Sequence changes in a nanobody designed against thioredoxin

Target, the small redox protein thioredoxin: MEQIKELTDEKLANITQNGRVVVEFSADWCPDCRFLEPFMPAIEQDFADAKFYNVDRDESIDIAKKLNIMGIPSFVVYQDGQEIGRLVNKDRKTKKEVEDFLRSLD

Starting nanobody: DVQLVESGGGSVQAGGSLRLSCAASGRLSSSYVVAWFRQAPGKEREFVVAIRISTRLTSYADSVKGRFTISVDNAKDTVYLQMNSLKPEDTAVYYCAAIDRDYQFPSDFQYWGLGTQVTVSS

Predicted structure:
Amino acid sequence: MEQIKELTDEKLANITQNGRVVVEFSADWCPDCRFLEPFMPAIEQDFADAKFYNVDRDESIDIAKKLNIMGIPSFVVYQDGQEIGRLVNKDRKTKKEVEDFLRSLD
Amino acid sequence: DVQLVESGGGSVQAGGSLRLSCAASGRLSSSYVVAWFRQAPGKEREFVVAIRISTRLTSYADSVKGRFTISVDNAKDTVYLQMNSLKPEDTAVYYCAAIDRDYQFPSDFQYWGLGTQVTVSS
Repeated sequence: MEQIKELTDEKLANITQNGRVVVEFSADWCPDCRFLEPFMPAIEQDFADAKFYNVDRDESIDIAKKLNIMGIPSFVVYQDGQEIGRLVNKDRKTKKEVEDFLRSLD
Repeated sequence: DVQLVESGGGSVQAGGSLRLSCAASGRLSSSYVVAWFRQAPGKEREFVVAIRISTRLTSYADSVKGRFTISVDNAKDTVYLQMNSLKPEDTAVYYCAAIDRDYQFPSDFQYWGLGTQVTVSS
């Protein structure tokens, strides 16, 4: 998964403009993010038709606020530049919960 | 609201151990993440370790993995940081902090202690 330190409006538009793009928001202090981290490679393989990006929320706080990212880890999914769904909350997420969410967008 | 009080800081020789305590004045909610941060003179505050109270899931900074251990005593509303194999680079003021799950806006930790000094001499 590609890491983005400082996400801007321009960079977000560039990375999401074509195809299916999954943007994960996280932080180093977040135990729930660390819990999910080992499962992300398998999720990426199971959804290989999408590009996955990880954004450090603390280094991209302005864009996280604009997008109303109310907790971490959280996911926002784009299709051809348009947001098509999000999984945004403060709770731990399991591999199954993330994959069920991603499947629901098909 | 919760108030956090750190204790257990002090001076030790390199290779030594210390145990920090973070006592909460109110009950630690199961929704809280409690974390330790540290700040050395002239440096920015840096993340050390965090724990989700409900699940005991943890996150450790790479610089402290294998040396530091966080734990929780819910009966005492207290979080502990066991620091082993201490190095001079661990010298800092250590702060306990908490963020509530019910806080709906992504921001900095809401509650902070005043800090406890840890000094590791070579």

The site comprised target residues D28 to F35, including W29 and P31, a neighbouring surface between R57 and G71, and the loop around K90. The starting nanobody set V33, F47, I99 and F109 against target W29, laid CDR2 along target P31 to F35, and reached target R57, K65, M70 and K90 with CDR3. Numbering is sequential along each chain and follows no antibody scheme. All structures and outcomes were computational predictions, not measurements.

Candidate 1 combined L57→Q and S59→D in CDR2. Binder L57 had rested against target P31, F35 and R92, while S59 had hydrogen-bonded to target R34 and the D28 backbone. Introduced into the starting design, the pair was predicted to impair binding. The nanobody could not be placed reliably on the target. Either a less hydrophobic position 57 or disturbed hydrogen bonds at 59 could have been responsible.

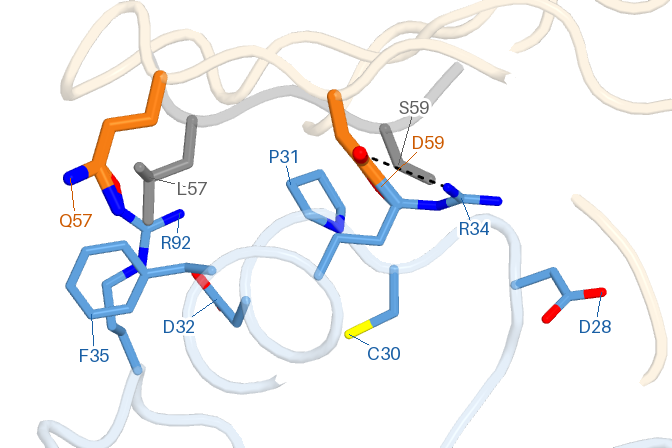
Binder S59→D and L57→Q near target D28, P31, R34, F35 and R92, with old side chains in gray, new ones in orange and target residues in blue. The close-ups each come from a single predicted structure, whose polar contacts are dashed; some don't hold up in repeat predictions, and the text doesn't count them.

Candidate 2 carried T55→S, at a CDR2 residue with no stable target contact. Binding was expected to remain about the same, and the mutation was not kept. Serine made no stable contact either, so the missing methyl group probably mattered little. Elsewhere, binder A50 met target W29 and binder F105 met target M70, while binder P106 left target R57.

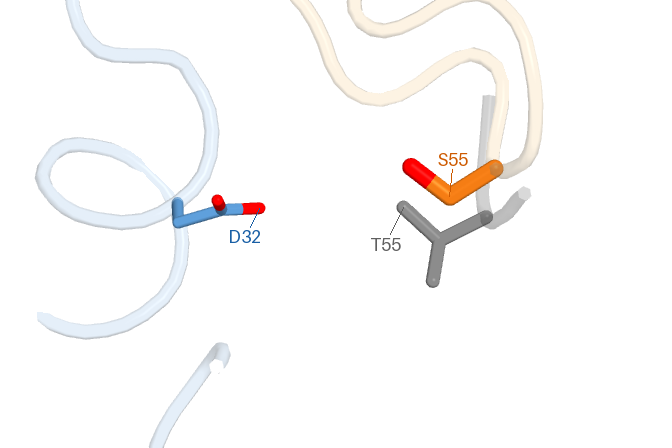
Binder T55→S beside target D32.

Candidate 3 carried V33→I in CDR1, where valine had touched target W29 and P31. Relative to the starting design, the predicted outcome was neutral, and valine stayed. Isoleucine touched the same residues, suggesting that its extra carbon fitted but added little. Binder F105 gained contact with target I69 and M70, and binder P106 lost target R57.

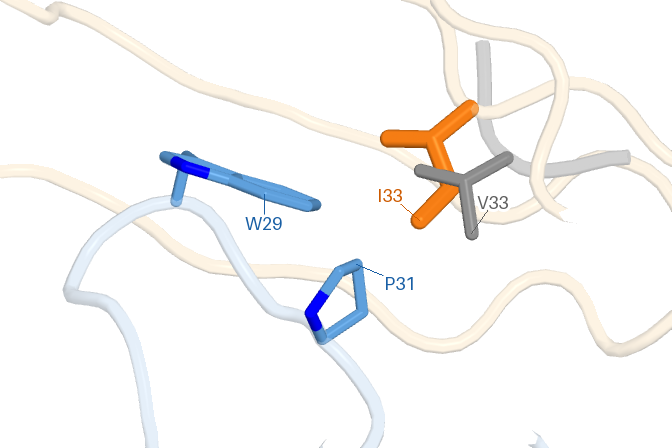
Binder V33→I beside target W29 and P31.

Candidate 4 paired A50→V with R52→Y in CDR2. Binder A50 had only grazed target W29 and P31, whereas R52 had lain against target P31 and formed a salt bridge with D32. In the prediction, this candidate underperformed the starting design. No dependable bound arrangement emerged. A branched valine or a rigid aromatic ring may have crowded target P31, but their effects could not be separated.

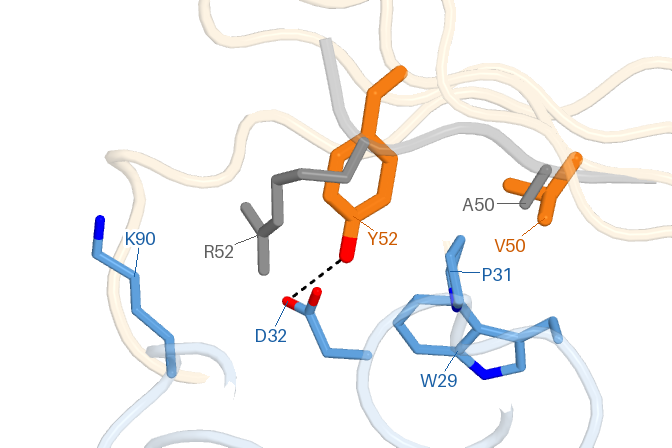
Binder R52→Y and A50→V with target W29, P31, D32 and K90.

Candidate 5 combined T58→S in CDR2 with Q104→Y in CDR3. Binder T58 had made marginal contact with target P31 and R34, and Q104 had leaned on target M70. Together, the mutations impaired modelled binding. The docking was too uncertain to assign contacts. Tyrosine may have been too bulky beside target M70, or serine may have supported the CDR2 strand less well than threonine.

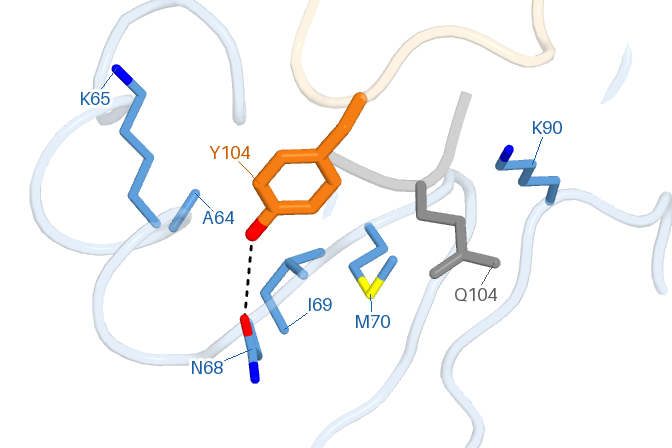
Binder Q104→Y near target K65, I69, M70 and K90.

Candidate 6 paired S59→D with F109→Y. Binder S59 had hydrogen-bonded to target D28 and R34, and F109 in CDR3 had packed against target W29. The pair was expected to weaken binding, and no trustworthy complex was obtained. Although aspartate might attract target R34, it cannot donate a hydrogen bond to a backbone carbonyl as serine can. The new hydroxyl near target W29 may also have contributed.

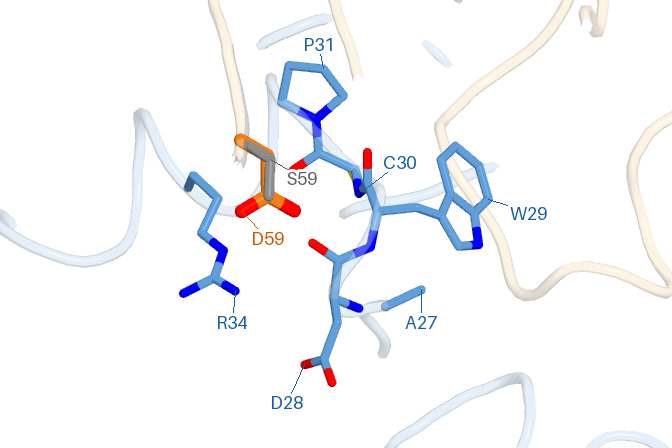
Binder S59→D, overlaid on the earlier design's pose, with target D28, W29, P31 and R34.

Candidate 7 carried S59→F alone, removing the hydroxyl that lay between target R34 and the D28 backbone. Against the starting design, the computed outcome was a loss. The nanobody's position on the target was unresolved. Phenylalanine is large and lacks a hydrogen-bonding group, so this result, alongside both aspartate candidates, suggested that the position suited a small, neutral, polar side chain.

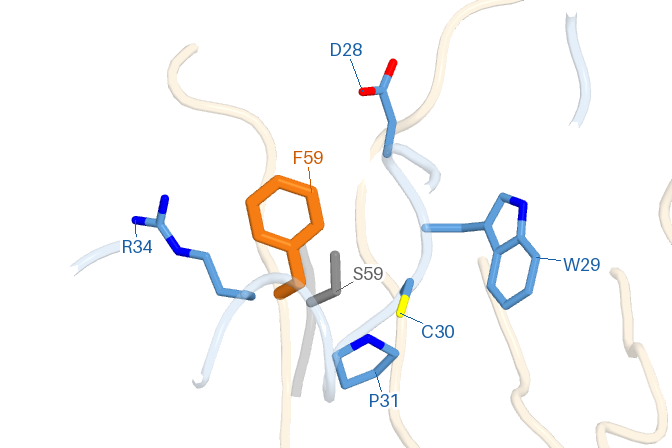
Binder S59→F with target D28, W29, C30, P31 and R34.

Candidate 8 combined L57→I in CDR2 with F105→L and P106→D in CDR3. Binder L57 had contacted target P31, F35 and R92, while F105 and P106 had touched target K65 and R57, respectively. The candidate was predicted to underperform the starting design, and its contacts could not be established. Altered branching, loss of an aromatic ring and a loop loosened by removing proline were all plausible causes.

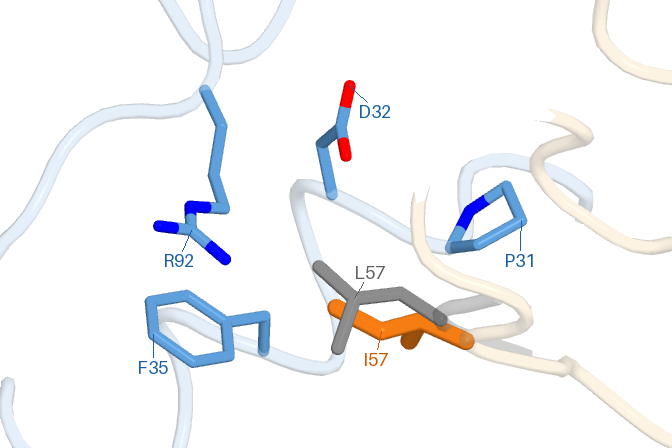
Binder L57→I with target P31, D32, F35 and R92.

Candidate 9 introduced A50→W in CDR2 and D102→E and S107→Y in CDR3. The original residues had only brushed the target: alanine at W29 and P31, aspartate at K90 and serine at R57. Placed in the starting design, the mutations reduced predicted binding. No binding mode was well supported, perhaps because there was too little room for the two large aromatic side chains.

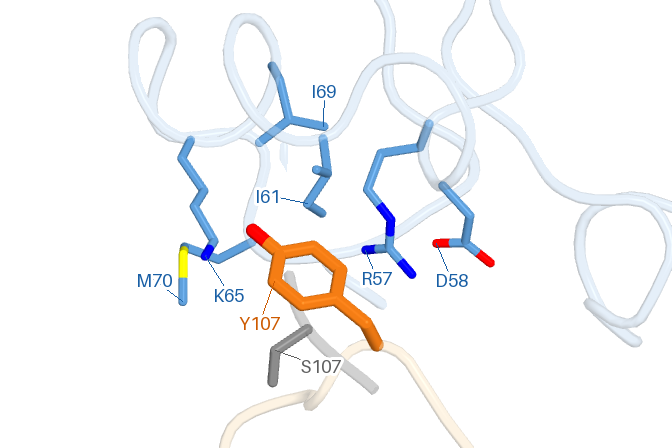
Binder S107→Y near target R57, D58, I61 and M70.

Candidate 10 carried R52→S, replacing the CDR2 arginine that had touched target P31 and formed a salt bridge with target D32. The mutation was expected to strengthen binding, and this became the best design so far. Serine retained the contact with target P31. Binder R101 switched its salt bridge from target D91 to D32, binder D102 formed one with target K90, and binder F105 reached target M70, although binder P106 lost target R57. The small side chain probably left room for CDR3 to settle differently and take over the charge pairing.

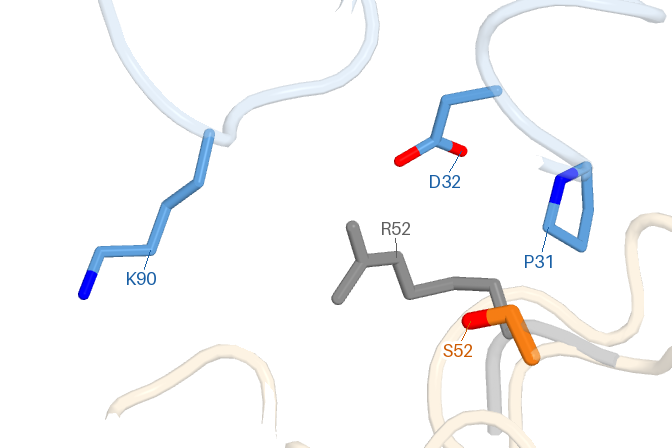
Binder R52→S with target P31, D32 and K90.

Candidate 11 added I99→S and S107→I to CDR3 of that design, in which I99 had contacted target W29 and S107 had contacted target I61. Compared with the best design so far, the predicted outcome was a large loss. The complex could not be modelled with confidence. Serine may have been too short to cover the tryptophan, or isoleucine too bulky beside the target helix.

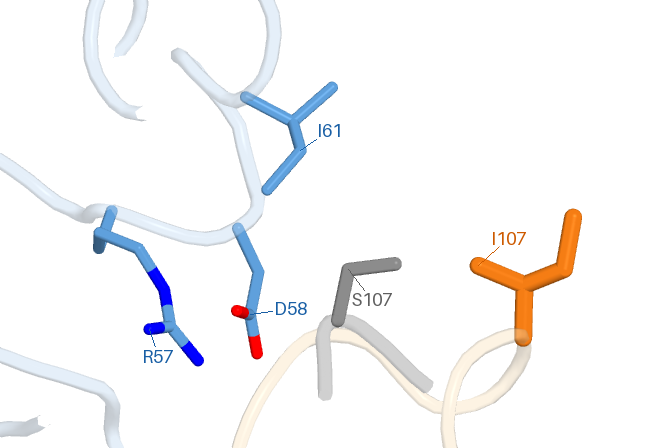
Binder S107→I, overlaid on the earlier design's pose, with target R57, D58 and I61.

Candidate 12 combined Y32→K in CDR1 with T55→S in CDR2. Binder Y32 had lacked a persistent target contact, and T55 had just reached target D32. The candidate was predicted to outperform the best design so far, and both mutations were carried forward with R52→S. Binder K32 hydrogen-bonded to the backbone of target K90, while S55 grazed target D32 and R92. The backbone of binder Y103 also bonded to target K90, and binder F105 and P106 gained target R57 and K65, respectively. The salt bridges of binder R101 and D102 disappeared, as did the contact of Q104 with target M70. The hydrogen bonds to K90 offered a likely explanation, since T55→S had been neutral earlier, but Y32→K was not examined alone.

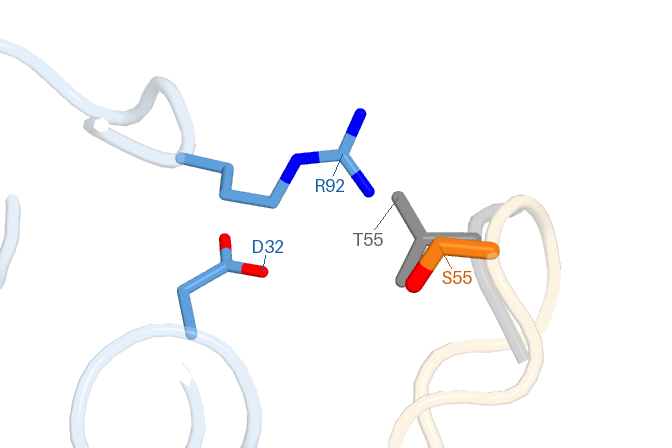
Binder T55→S with target D32 and R92.

Candidate 13 introduced R56→G in CDR2 and I99→Q and R101→K in CDR3. Binder I99 had lain against target W29, while neither arginine had held a lasting contact in the best design so far. Swapped into that design, the mutations boosted predicted binding, and all were kept. Glutamine still covered target W29, probably because it has the reach that serine lacks, and G56 and K101 found no regular partner. Binder Y103 now packed against target K90, while L57 lost target P31. These small shifts did not clearly explain the gain, and no single mutation could be credited.

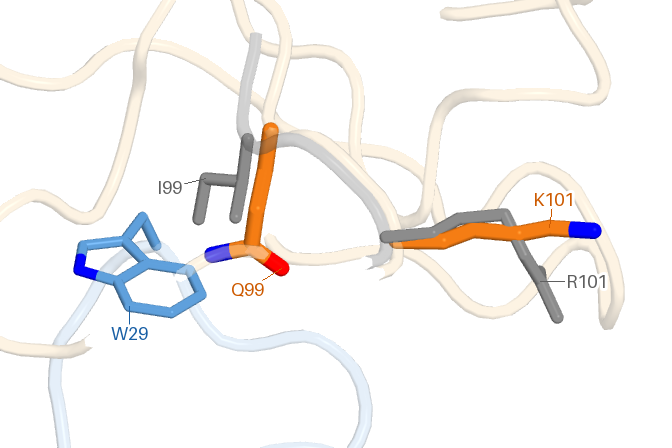
Binder I99→Q and R101→K with target W29.

Candidate 14 paired V33→I with Q110→H. In the best design so far, binder V33 had touched only target P31, and Q110 in CDR3 had no consistent partner on the target. The pair was expected to weaken binding and was dropped. Isoleucine reached both target W29 and P31, and binder L57 regained P31. The added contacts did not account for the loss, a reminder that more packing need not mean a better design.

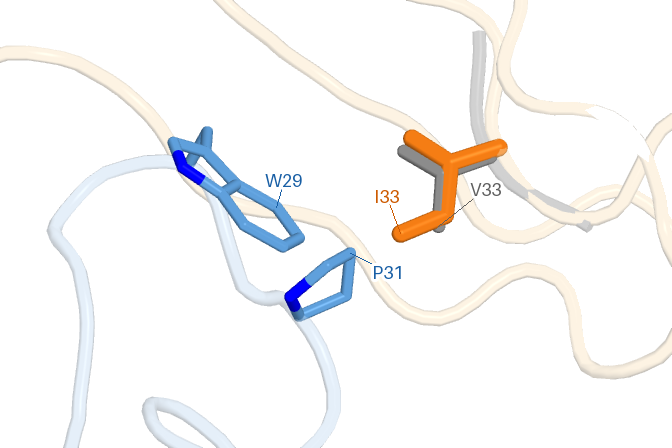
Binder V33→I with target W29 and P31.

Candidate 15 combined S31→I and V33→I in CDR1 with Y103→S in CDR3. Binder S31 had made no stable contact, V33 had touched target P31, and Y103 had both packed against and hydrogen-bonded to target K90. The computed outcome was about level with the best design so far, which was retained. Binder I31 remained unengaged, I33 touched target W29 and P31, and S103 lost the packing on K90 but kept the bond, which used its backbone. The tyrosine ring may have been dispensable, or the other mutations may have offset its removal.

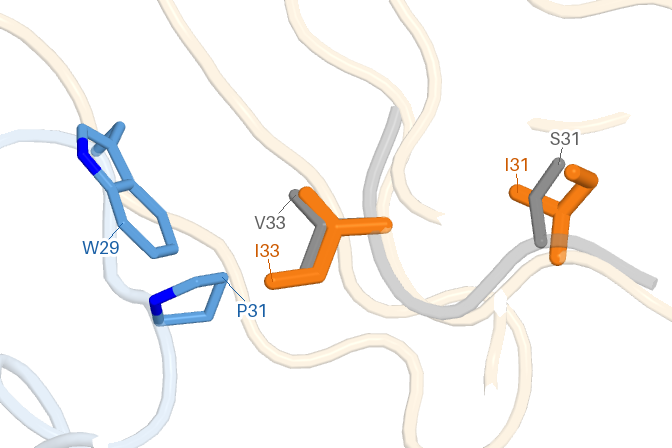
Binder V33→I and S31→I with target W29 and P31.

Candidate 16 carried L28→I in CDR1, where leucine had no sustained contact with the target. It was predicted to perform like the best design so far and was not adopted. Isoleucine had no such contact either, so the change in branching probably had little bearing on the interface.

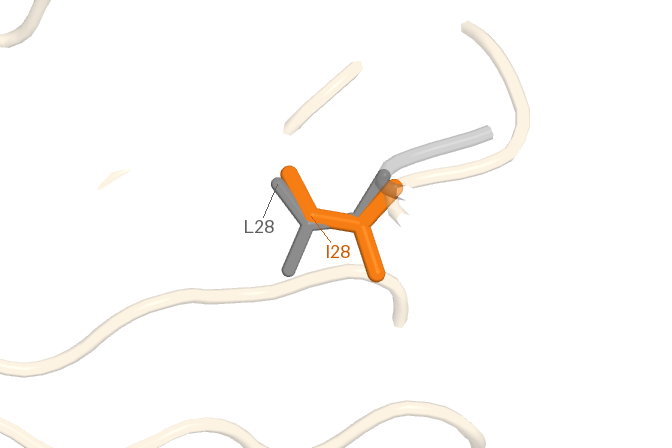
Binder L28→I, with no target residue close enough to be drawn.

The best design overall was candidate 13, carrying Y32→K, R52→S, T55→S, R56→G, I99→Q and R101→K. Its predicted binding was far better than that of the starting nanobody, although confidence in the modelled interface was only moderate.

Final nanobody: DVQLVESGGGSVQAGGSLRLSCAASGRLSSSKVVAWFRQAPGKEREFVVAISISSGLTSYADSVKGRFTISVDNAKDTVYLQMNSLKPEDTAVYYCAAQDKDYQFPSDFQYWGLGTQVTVSS

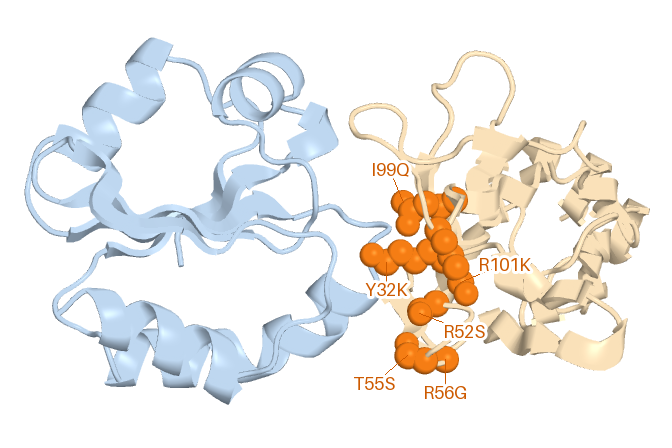
The whole final complex, with the target in pale blue, the binder in pale orange and side chains that differ from the start as orange spheres.

The predictions favored a binder that surrounded target W29, using aromatic residues at 47 and 109, a side chain with glutamine's reach at 99, and D108, which also formed a salt bridge with target R57. Compact binder residues, V33 and S52, suited target P31, while hydrophobic L57 covered target F35 and aromatic F105 spread across target R57, I61, A64, K65 and M70. Polar anchors completed the interface: the small hydroxyl side chain of binder S59 bonded to target D28 and R34, the backbone of binder Y60 to R34, and binder K32 and the backbone at 103 to target K90.

The clearest things to avoid in the binder were a bulky residue at 59 and arginine at 52, despite its salt bridge. Aspartate at 59, larger residues at 50 or 107, serine at 99, tyrosine at 52 and the replacements tried for L57, Q104, F105, P106 and F109 were also disfavored, although only in combination with other mutations. Enlarging binder V33 to isoleucine brought no predicted benefit in any candidate that carried it.